# Side-chain preferences at a minibinder–phosphatase interface

A lone tryptophan, carried on a loop, distinguishes the site studied here on low molecular weight phosphotyrosine protein phosphatase from Euthyneura, a surface rich in aromatic and charged residues. Variants of a 64-residue helical minibinder were each built from, and compared with, the current lead, meaning the best design up to that point. All structures and effects on binding came from computational prediction, and none was measured in the laboratory.

Target sequence: MKKWVLFVCFGNICRSTMAEAIFIHLLQKRQIEQKWKVDSAGHGNWHLGKAPEERTLQVLSQNNIRGYTHTARLITNDDFATFDYILCMDDYNLRNLKYMKPTGSKSLIYRLGDFDPKGEKIIFDPYFSDSIEAYKEVYRQCCRCCQAFLSQVQGN

Starting binder sequence: MSKEDKELIKLIEEFSELVSKPKKTIEDAKKIQDVKNKILELMENNPDIKPKYRKEAEKALGLI

Here is the predicted structure of the unmutated complex.
């Protein structure tokens, strides 16, 4: 039985695409990708149709995660019927997801940072940083969170 | 100028100051995220905000 996970941020070009790529890579390394369906989406419509932000792709490539592609899209009501887990980046994302979630949906909504072993609940938006170092910090946090999340839901 | 227009202008100024800081800390990044969220929520809840201030906010947030 496949598990469905959706990563959500505002624009669907930085944080959520980075988390999606990291999680797919983790599943591949553990040879369990066939047990999962993974996607990402956003709340804001300003970046619809765009590929991931260049610095996101740069950090992924520097960590040997290549070939990841995605086209920015909005989260929809159908996503709450489709995905078992919806993992967001910050409290603005969480508030909007709670408002949007239909009555009776089985989707479990968490901040991805709720799984961070370091207790850093918020994955901050790196877009306004002066350097790639902010993207690298988000990468490291997403790695910790994705590993912890996977272990918790599969019992590893 | 409405109360909400004045609040949006204040938030844009705060956002711009935070973003312009060199060598931002984790606390700076958290504050930037908080102010961004306040701008988005204010615009979502107040459709009567004057278009010029809405456009300034969108430009500051990198949306346009």

The binder's second helix made most of the starting contacts, spanning target Phe124, Asp125, Asp90, Tyr92 and Arg95. Its first helix met target Phe128, the following loop reached Asp130, and its C-terminal region lay against Trp46.

## The flanking loops

The predicted binding outcome for A60V with L63F, relative to the starting design, was a draw. In the binder's third helix, valine at position 60 only grazed target Phe128, as alanine had. In the tail, Phe63 kept the leucine's contact with target Trp46 and added Phe10, but the extra aromatic packing brought no evident benefit, and neither mutation was kept.

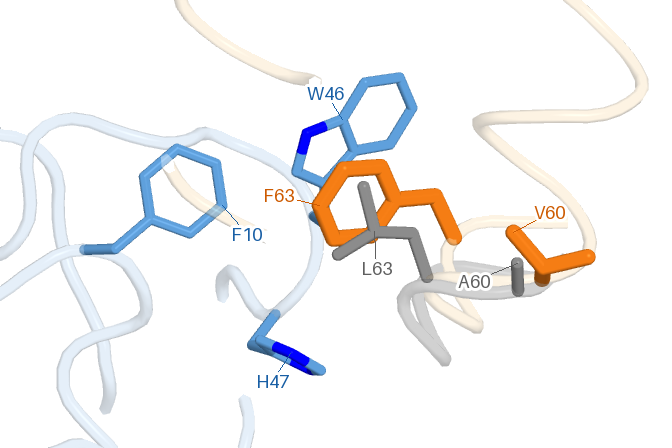
L63F and A60V near target Phe10, Trp46 and His47, with old side chains in gray, new ones in orange and target residues in blue. In every panel, a dashed line is a polar contact in that particular model; the discussion ignores those that don't recur across predictions.

For P22N, modelled binding held steady. Proline in this binder loop had no stable contact with the target, and asparagine merely brushed target Asp130, so the current lead stood.

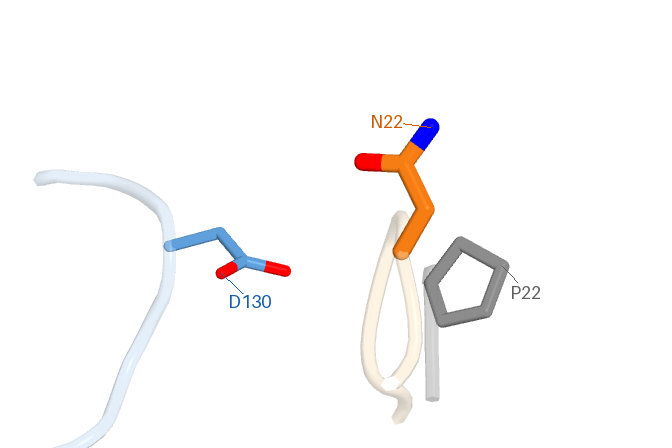
P22N beside target Asp130.

## The Tyr92 and Arg95 patch

N37Q was predicted to have little effect on binding. Both amides rested against target Tyr92 from the second helix, and the extra methylene apparently added nothing.

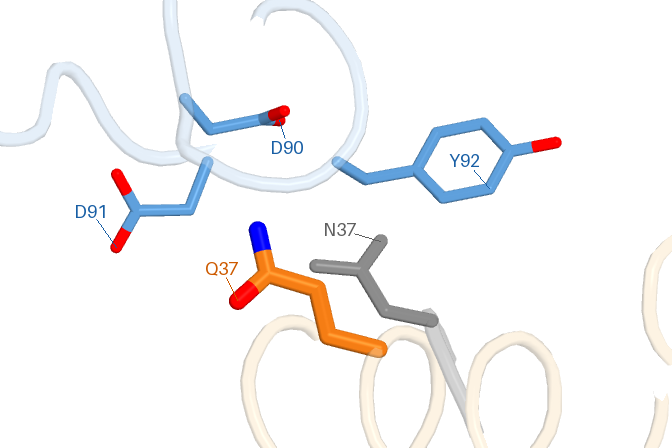
N37Q with target Asp90, Asp91 and Tyr92.

The computed affinity of the E41D and E44L variant came out even with the current lead. On the second helix, the shorter Asp41 kept a salt bridge to target Arg95 but lost its packing against that residue and Tyr92. Leu44 gave up a hydrogen bond to Tyr92 and a salt bridge to Arg95, only skimming Tyr92 and Asn96. Those bonds may have mattered little, or new packing by binder Gln33 may have compensated.

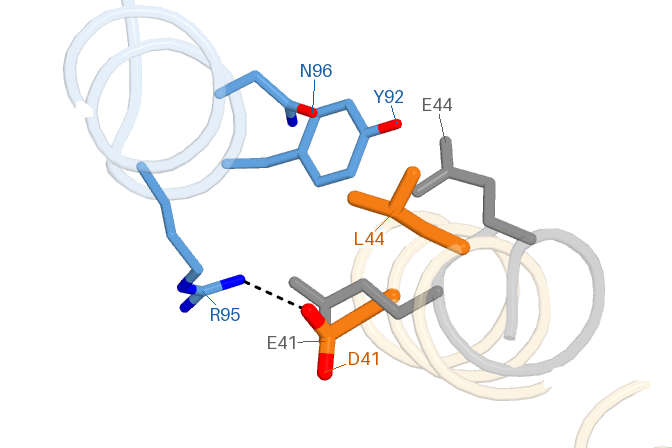
E41D and E44L with target Tyr92, Arg95 and Asn96.

Pairing E41A with E58R gave neither gain nor loss in predicted binding. Ala41 could not form the salt bridge to target Arg95, and Arg58, on the third helix, lost the glutamate's contact with target Trp46. Contacts gained elsewhere, including a backbone hydrogen bond from binder Lys24 to target Asp130, possibly offset these losses.

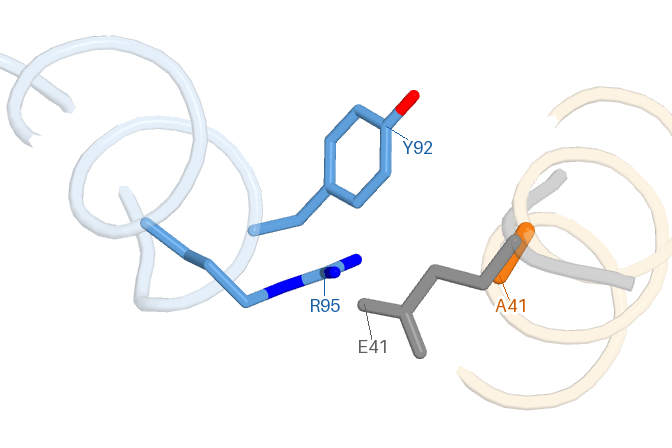
E41A with target Tyr92 and Arg95.

With N37F and E44K, expected binding stayed level. Phe37 lay against target Tyr92 as asparagine had, whereas Lys44 lost the bonds to Tyr92 and Arg95 and scarcely reached target Asn96. Even a charge reversal was therefore tolerated in this pairing.

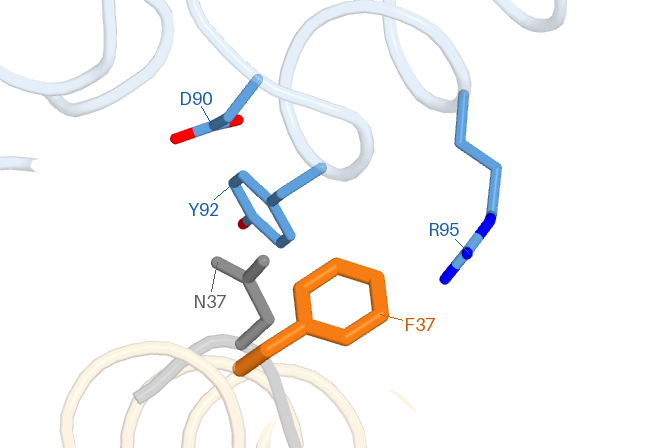
N37F with target Asp90, Tyr92 and Arg95.

The prediction for E44W was essentially unchanged binding. Tryptophan exchanged the glutamate's interactions with target Tyr92 and Arg95 for packing against target Tyr99, seemingly a fair trade. None of the mutations in this group was carried forward.

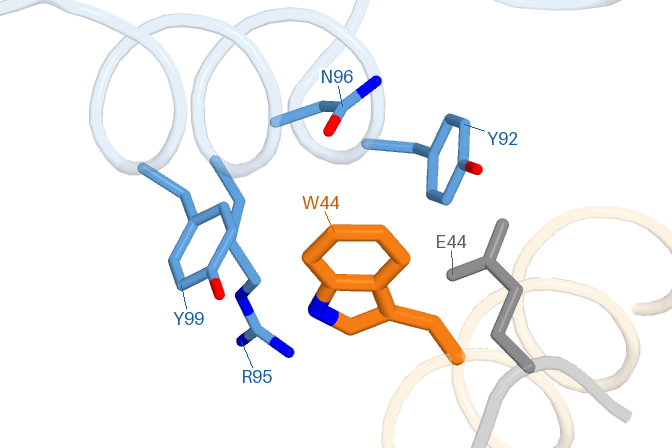
E44W with target Tyr92, Arg95, Asn96 and Tyr99.

## Asp90 and the loop from Phe124 to Asp130

Set against the current lead, V19A came out even in modelled affinity. Shortening this first-helix side chain removed its contact with target Phe128, while binder Lys23 and Lys24 gained backbone hydrogen bonds to target Asp130. The valine's packing appeared replaceable.

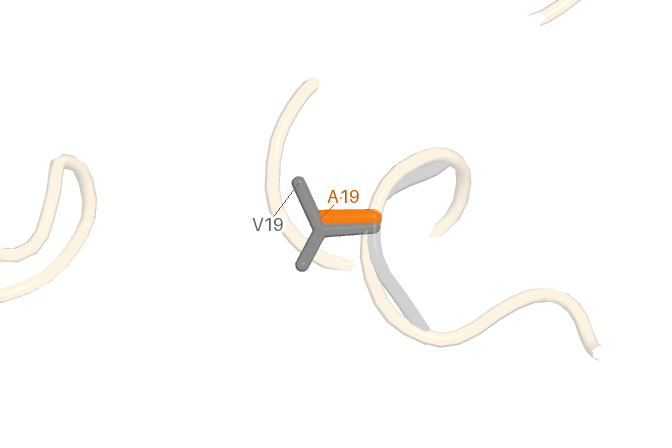
V19A, with the old binder laid onto the new pose.

The outcome for Q33R was a loss in predicted binding. From the second helix, glutamine had hydrogen-bonded to target Asp90 and the backbone of Asp125, but the arginine variant could not be placed reliably. Its bulk, or repulsion from nearby target Arg15, may have outweighed any attraction to the aspartates.

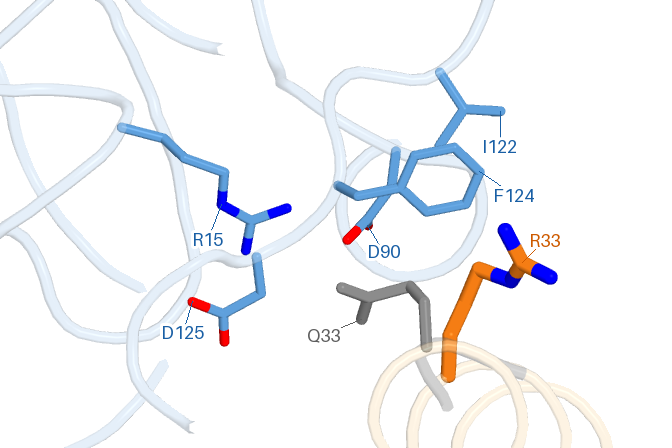
Q33R with target Arg15, Asp90, Phe124 and Asp125.

For D5E with K21I, computed binding held steady. Neither acid at position 5 of the first helix engaged the target, and both residues at loop position 21 only brushed target Asp130. As with V19A, the binder loop gained bonds to Asp130 while position 19 lost contact with Phe128.

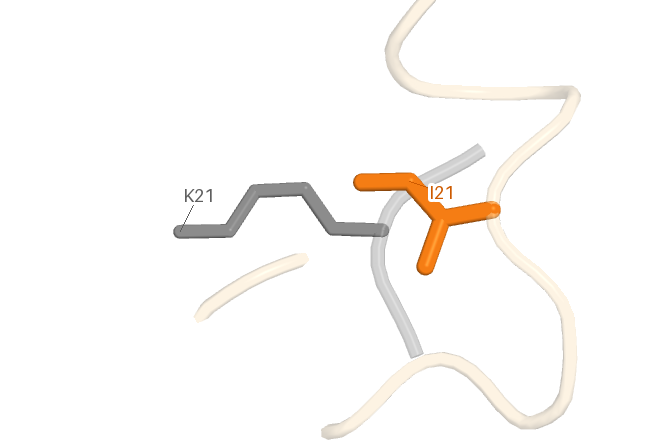
K21I, with no target residue near enough to be drawn.

A29G was predicted to leave binding much as it was. Glycine removed the methyl group that the second helix had rested on target Phe124, suggesting that this small contact contributed little.

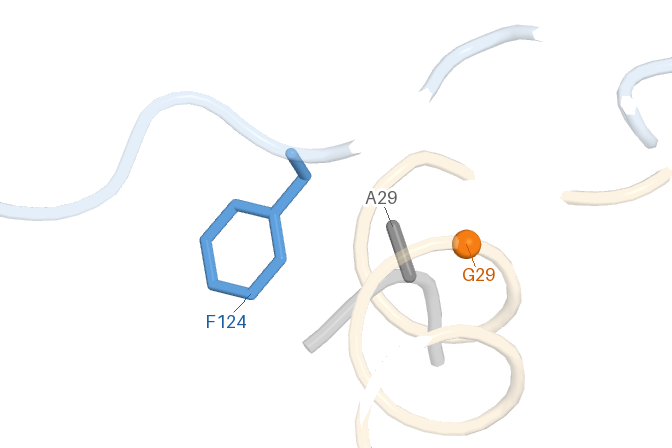
A29G beside target Phe124.

The expected affinity of N37A matched that of the current lead, which was still the starting design. Alanine met target Tyr92 just as asparagine, glutamine and phenylalanine had, so position 37 seemed largely indifferent to size and polarity.

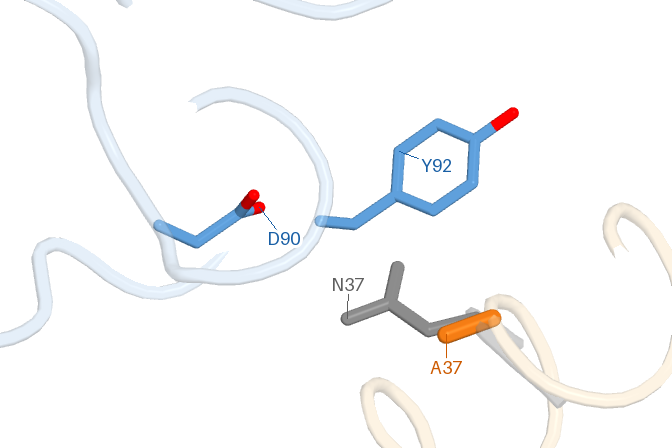
N37A with target Asp90 and Tyr92.

Combining A29E with E44D produced a large gain in predicted binding. Glu29 retained the packing against target Phe124 and added a hydrogen bond to Ser129, which alanine could not offer. Asp44 preserved the glutamate's hydrogen bond and packing with target Tyr92, and its salt bridge to Arg95, on a shorter and less flexible side chain. Elsewhere, binder Gln33 gained contact with Phe124, and Glu41 lost its salt bridge. The new hydrogen bond was a plausible contributor, but neither mutation was tested alone, so the credit could not be divided. This variant became the current lead.

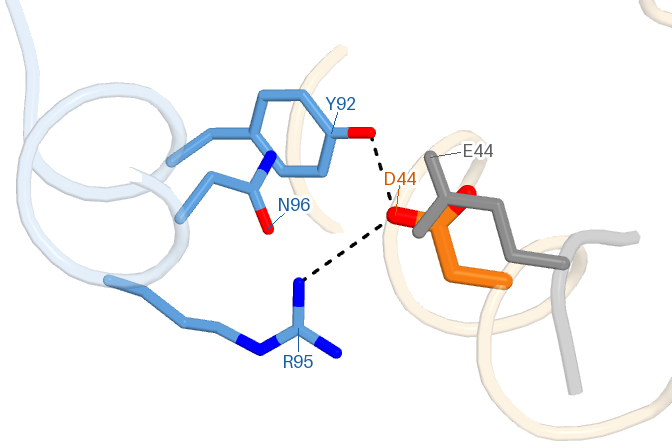
E44D with target Tyr92, Arg95 and Asn96.

## Around Phe128

With V19R, modelled binding deteriorated. Arginine maintained the packing against target Phe128 and added a hydrogen bond to its backbone, while binder Ile26 lost contact with target Phe124. The local contacts did not explain the decline, although that more distant loss or the cost of ordering a long side chain may have contributed.

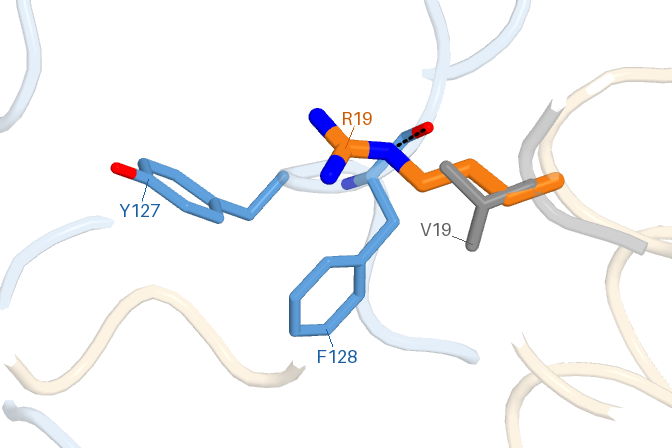
V19R with target Tyr127 and Phe128.

K36Y was predicted to reduce binding severely. Despite lying near the like charge of target Arg15, this second-helix lysine had formed a salt bridge with Asp125 and leaned against Phe128. No dependable arrangement emerged with tyrosine, whose neutral, bulky ring could not replace the ion pair and perhaps fitted poorly. The current lead was retained.

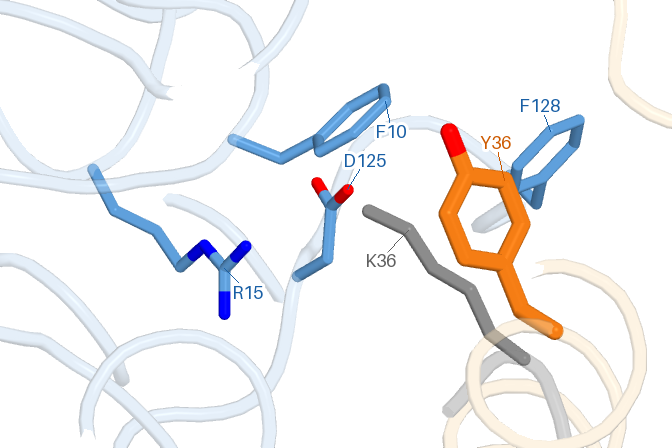
K36Y with target Phe10, Arg15, Asp125 and Phe128.

## The third helix and the Phe124 face

The computed affinity of P51E came out ahead of the current lead. Neither residue made stable contact with the target, so contacts offered no explanation. Replacing proline may have steadied the third helix, or the added charge may have acted at a distance. The mutation was carried forward.

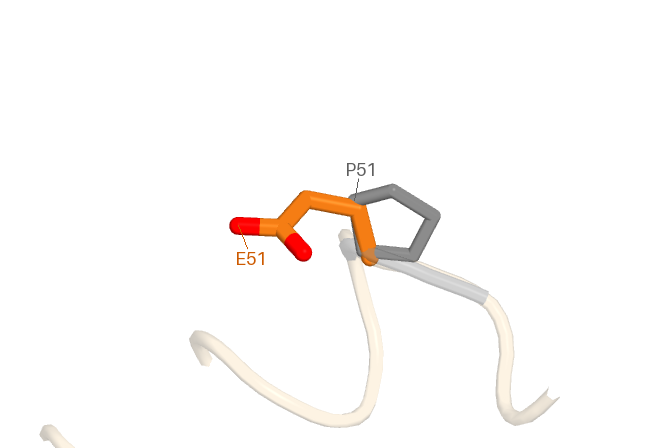
P51E, with no target residue within drawing range.

The predicted binding outcome for Q33S was a gain. In the current lead, glutamine had hydrogen-bonded to target Arg15, Asp90 and the Asp125 backbone. Serine kept only the last of these bonds, while sitting against Phe124 and Asp125. Binder Glu29 gained packing with target Ser129 and Ala134, and binder Lys30 with Phe124, although Val19 parted from Phe128. A smaller residue may have let the second helix settle closer, an interpretation consistent with the poor showing of arginine here. This variant became the current lead.

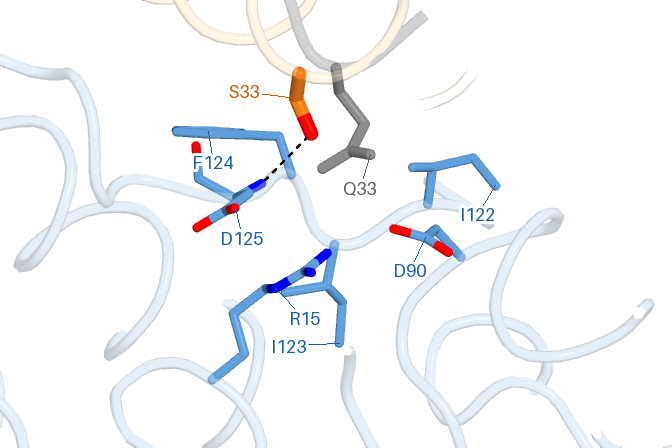
Q33S with target Arg15, Asp90, Phe124 and Asp125.

For K30V with L61D, expected binding deteriorated sharply. On the second helix, Val30 still touched target Phe124 but lacked the lysine's salt bridge to Glu120. On the third, Asp61 lost the leucine's packing against target Phe128. Binder Asn45 and Leu63 also lost contacts with target Arg95 and Phe10, respectively. The missing ion pair, the charge at a hydrophobic position, or both could have been responsible, and neither mutation was kept.

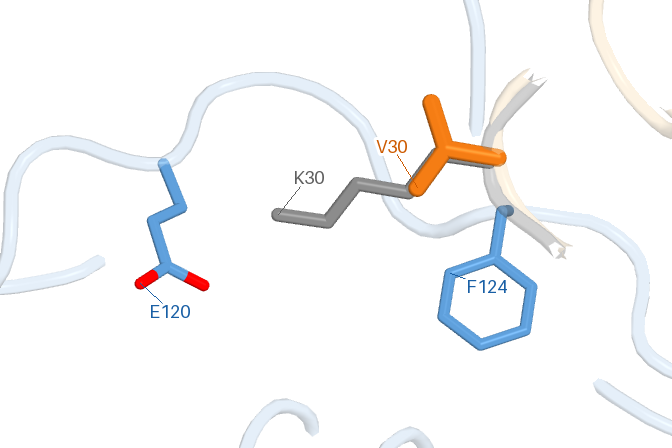
K30V with target Glu120 and Phe124.

## The interface as a whole

The best design carried A29E, Q33S, E44D and P51E. It was predicted to bind far better than the starting design, and its interface was modelled with confidence.

Final binder sequence: MSKEDKELIKLIEEFSELVSKPKKTIEDEKKISDVKNKILELMDNNPDIKEKYRKEAEKALGLI

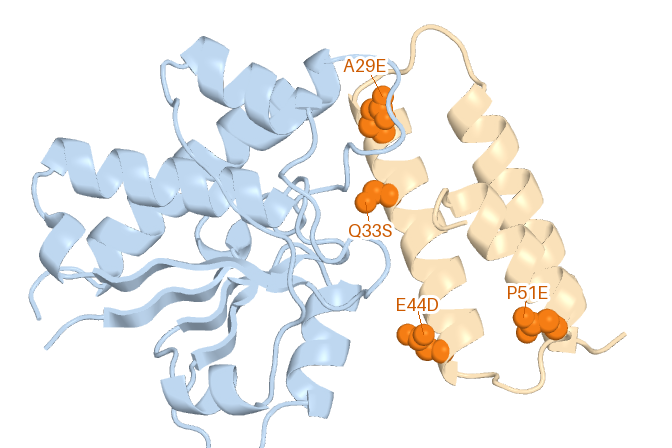
The final complex, with the target in pale blue, the binder in pale orange and side chains that differ from the start as orange spheres.

The predictions favored a binder whose second helix lay along the target loop bearing Phe124 and Asp125. They preferred a small hydrogen-bonding residue at binder position 33 and a lysine at 36 to pair with target Asp125. Binder Glu29, reaching Ser129, and Asp44, engaging Tyr92 and Arg95, were favored as a pair, and glutamate was preferred to proline at 51, away from the contacts. In the final model, binder Phe15, Ile32 and Leu61 gave target Phe128 a hydrophobic surround, while Leu40, Leu63 and Ile64 between them covered Tyr92, Phe10 and Trp46.

Binder positions 37, 41 and 44 tolerated varied chemistry, but aromatic rings at 37, 44 or 63 brought no evident advantage. The changes to avoid, according to the predictions, were arginine at 19 or 33, tyrosine at 36, and the joint replacement of Lys30 and Leu61 by valine and aspartate.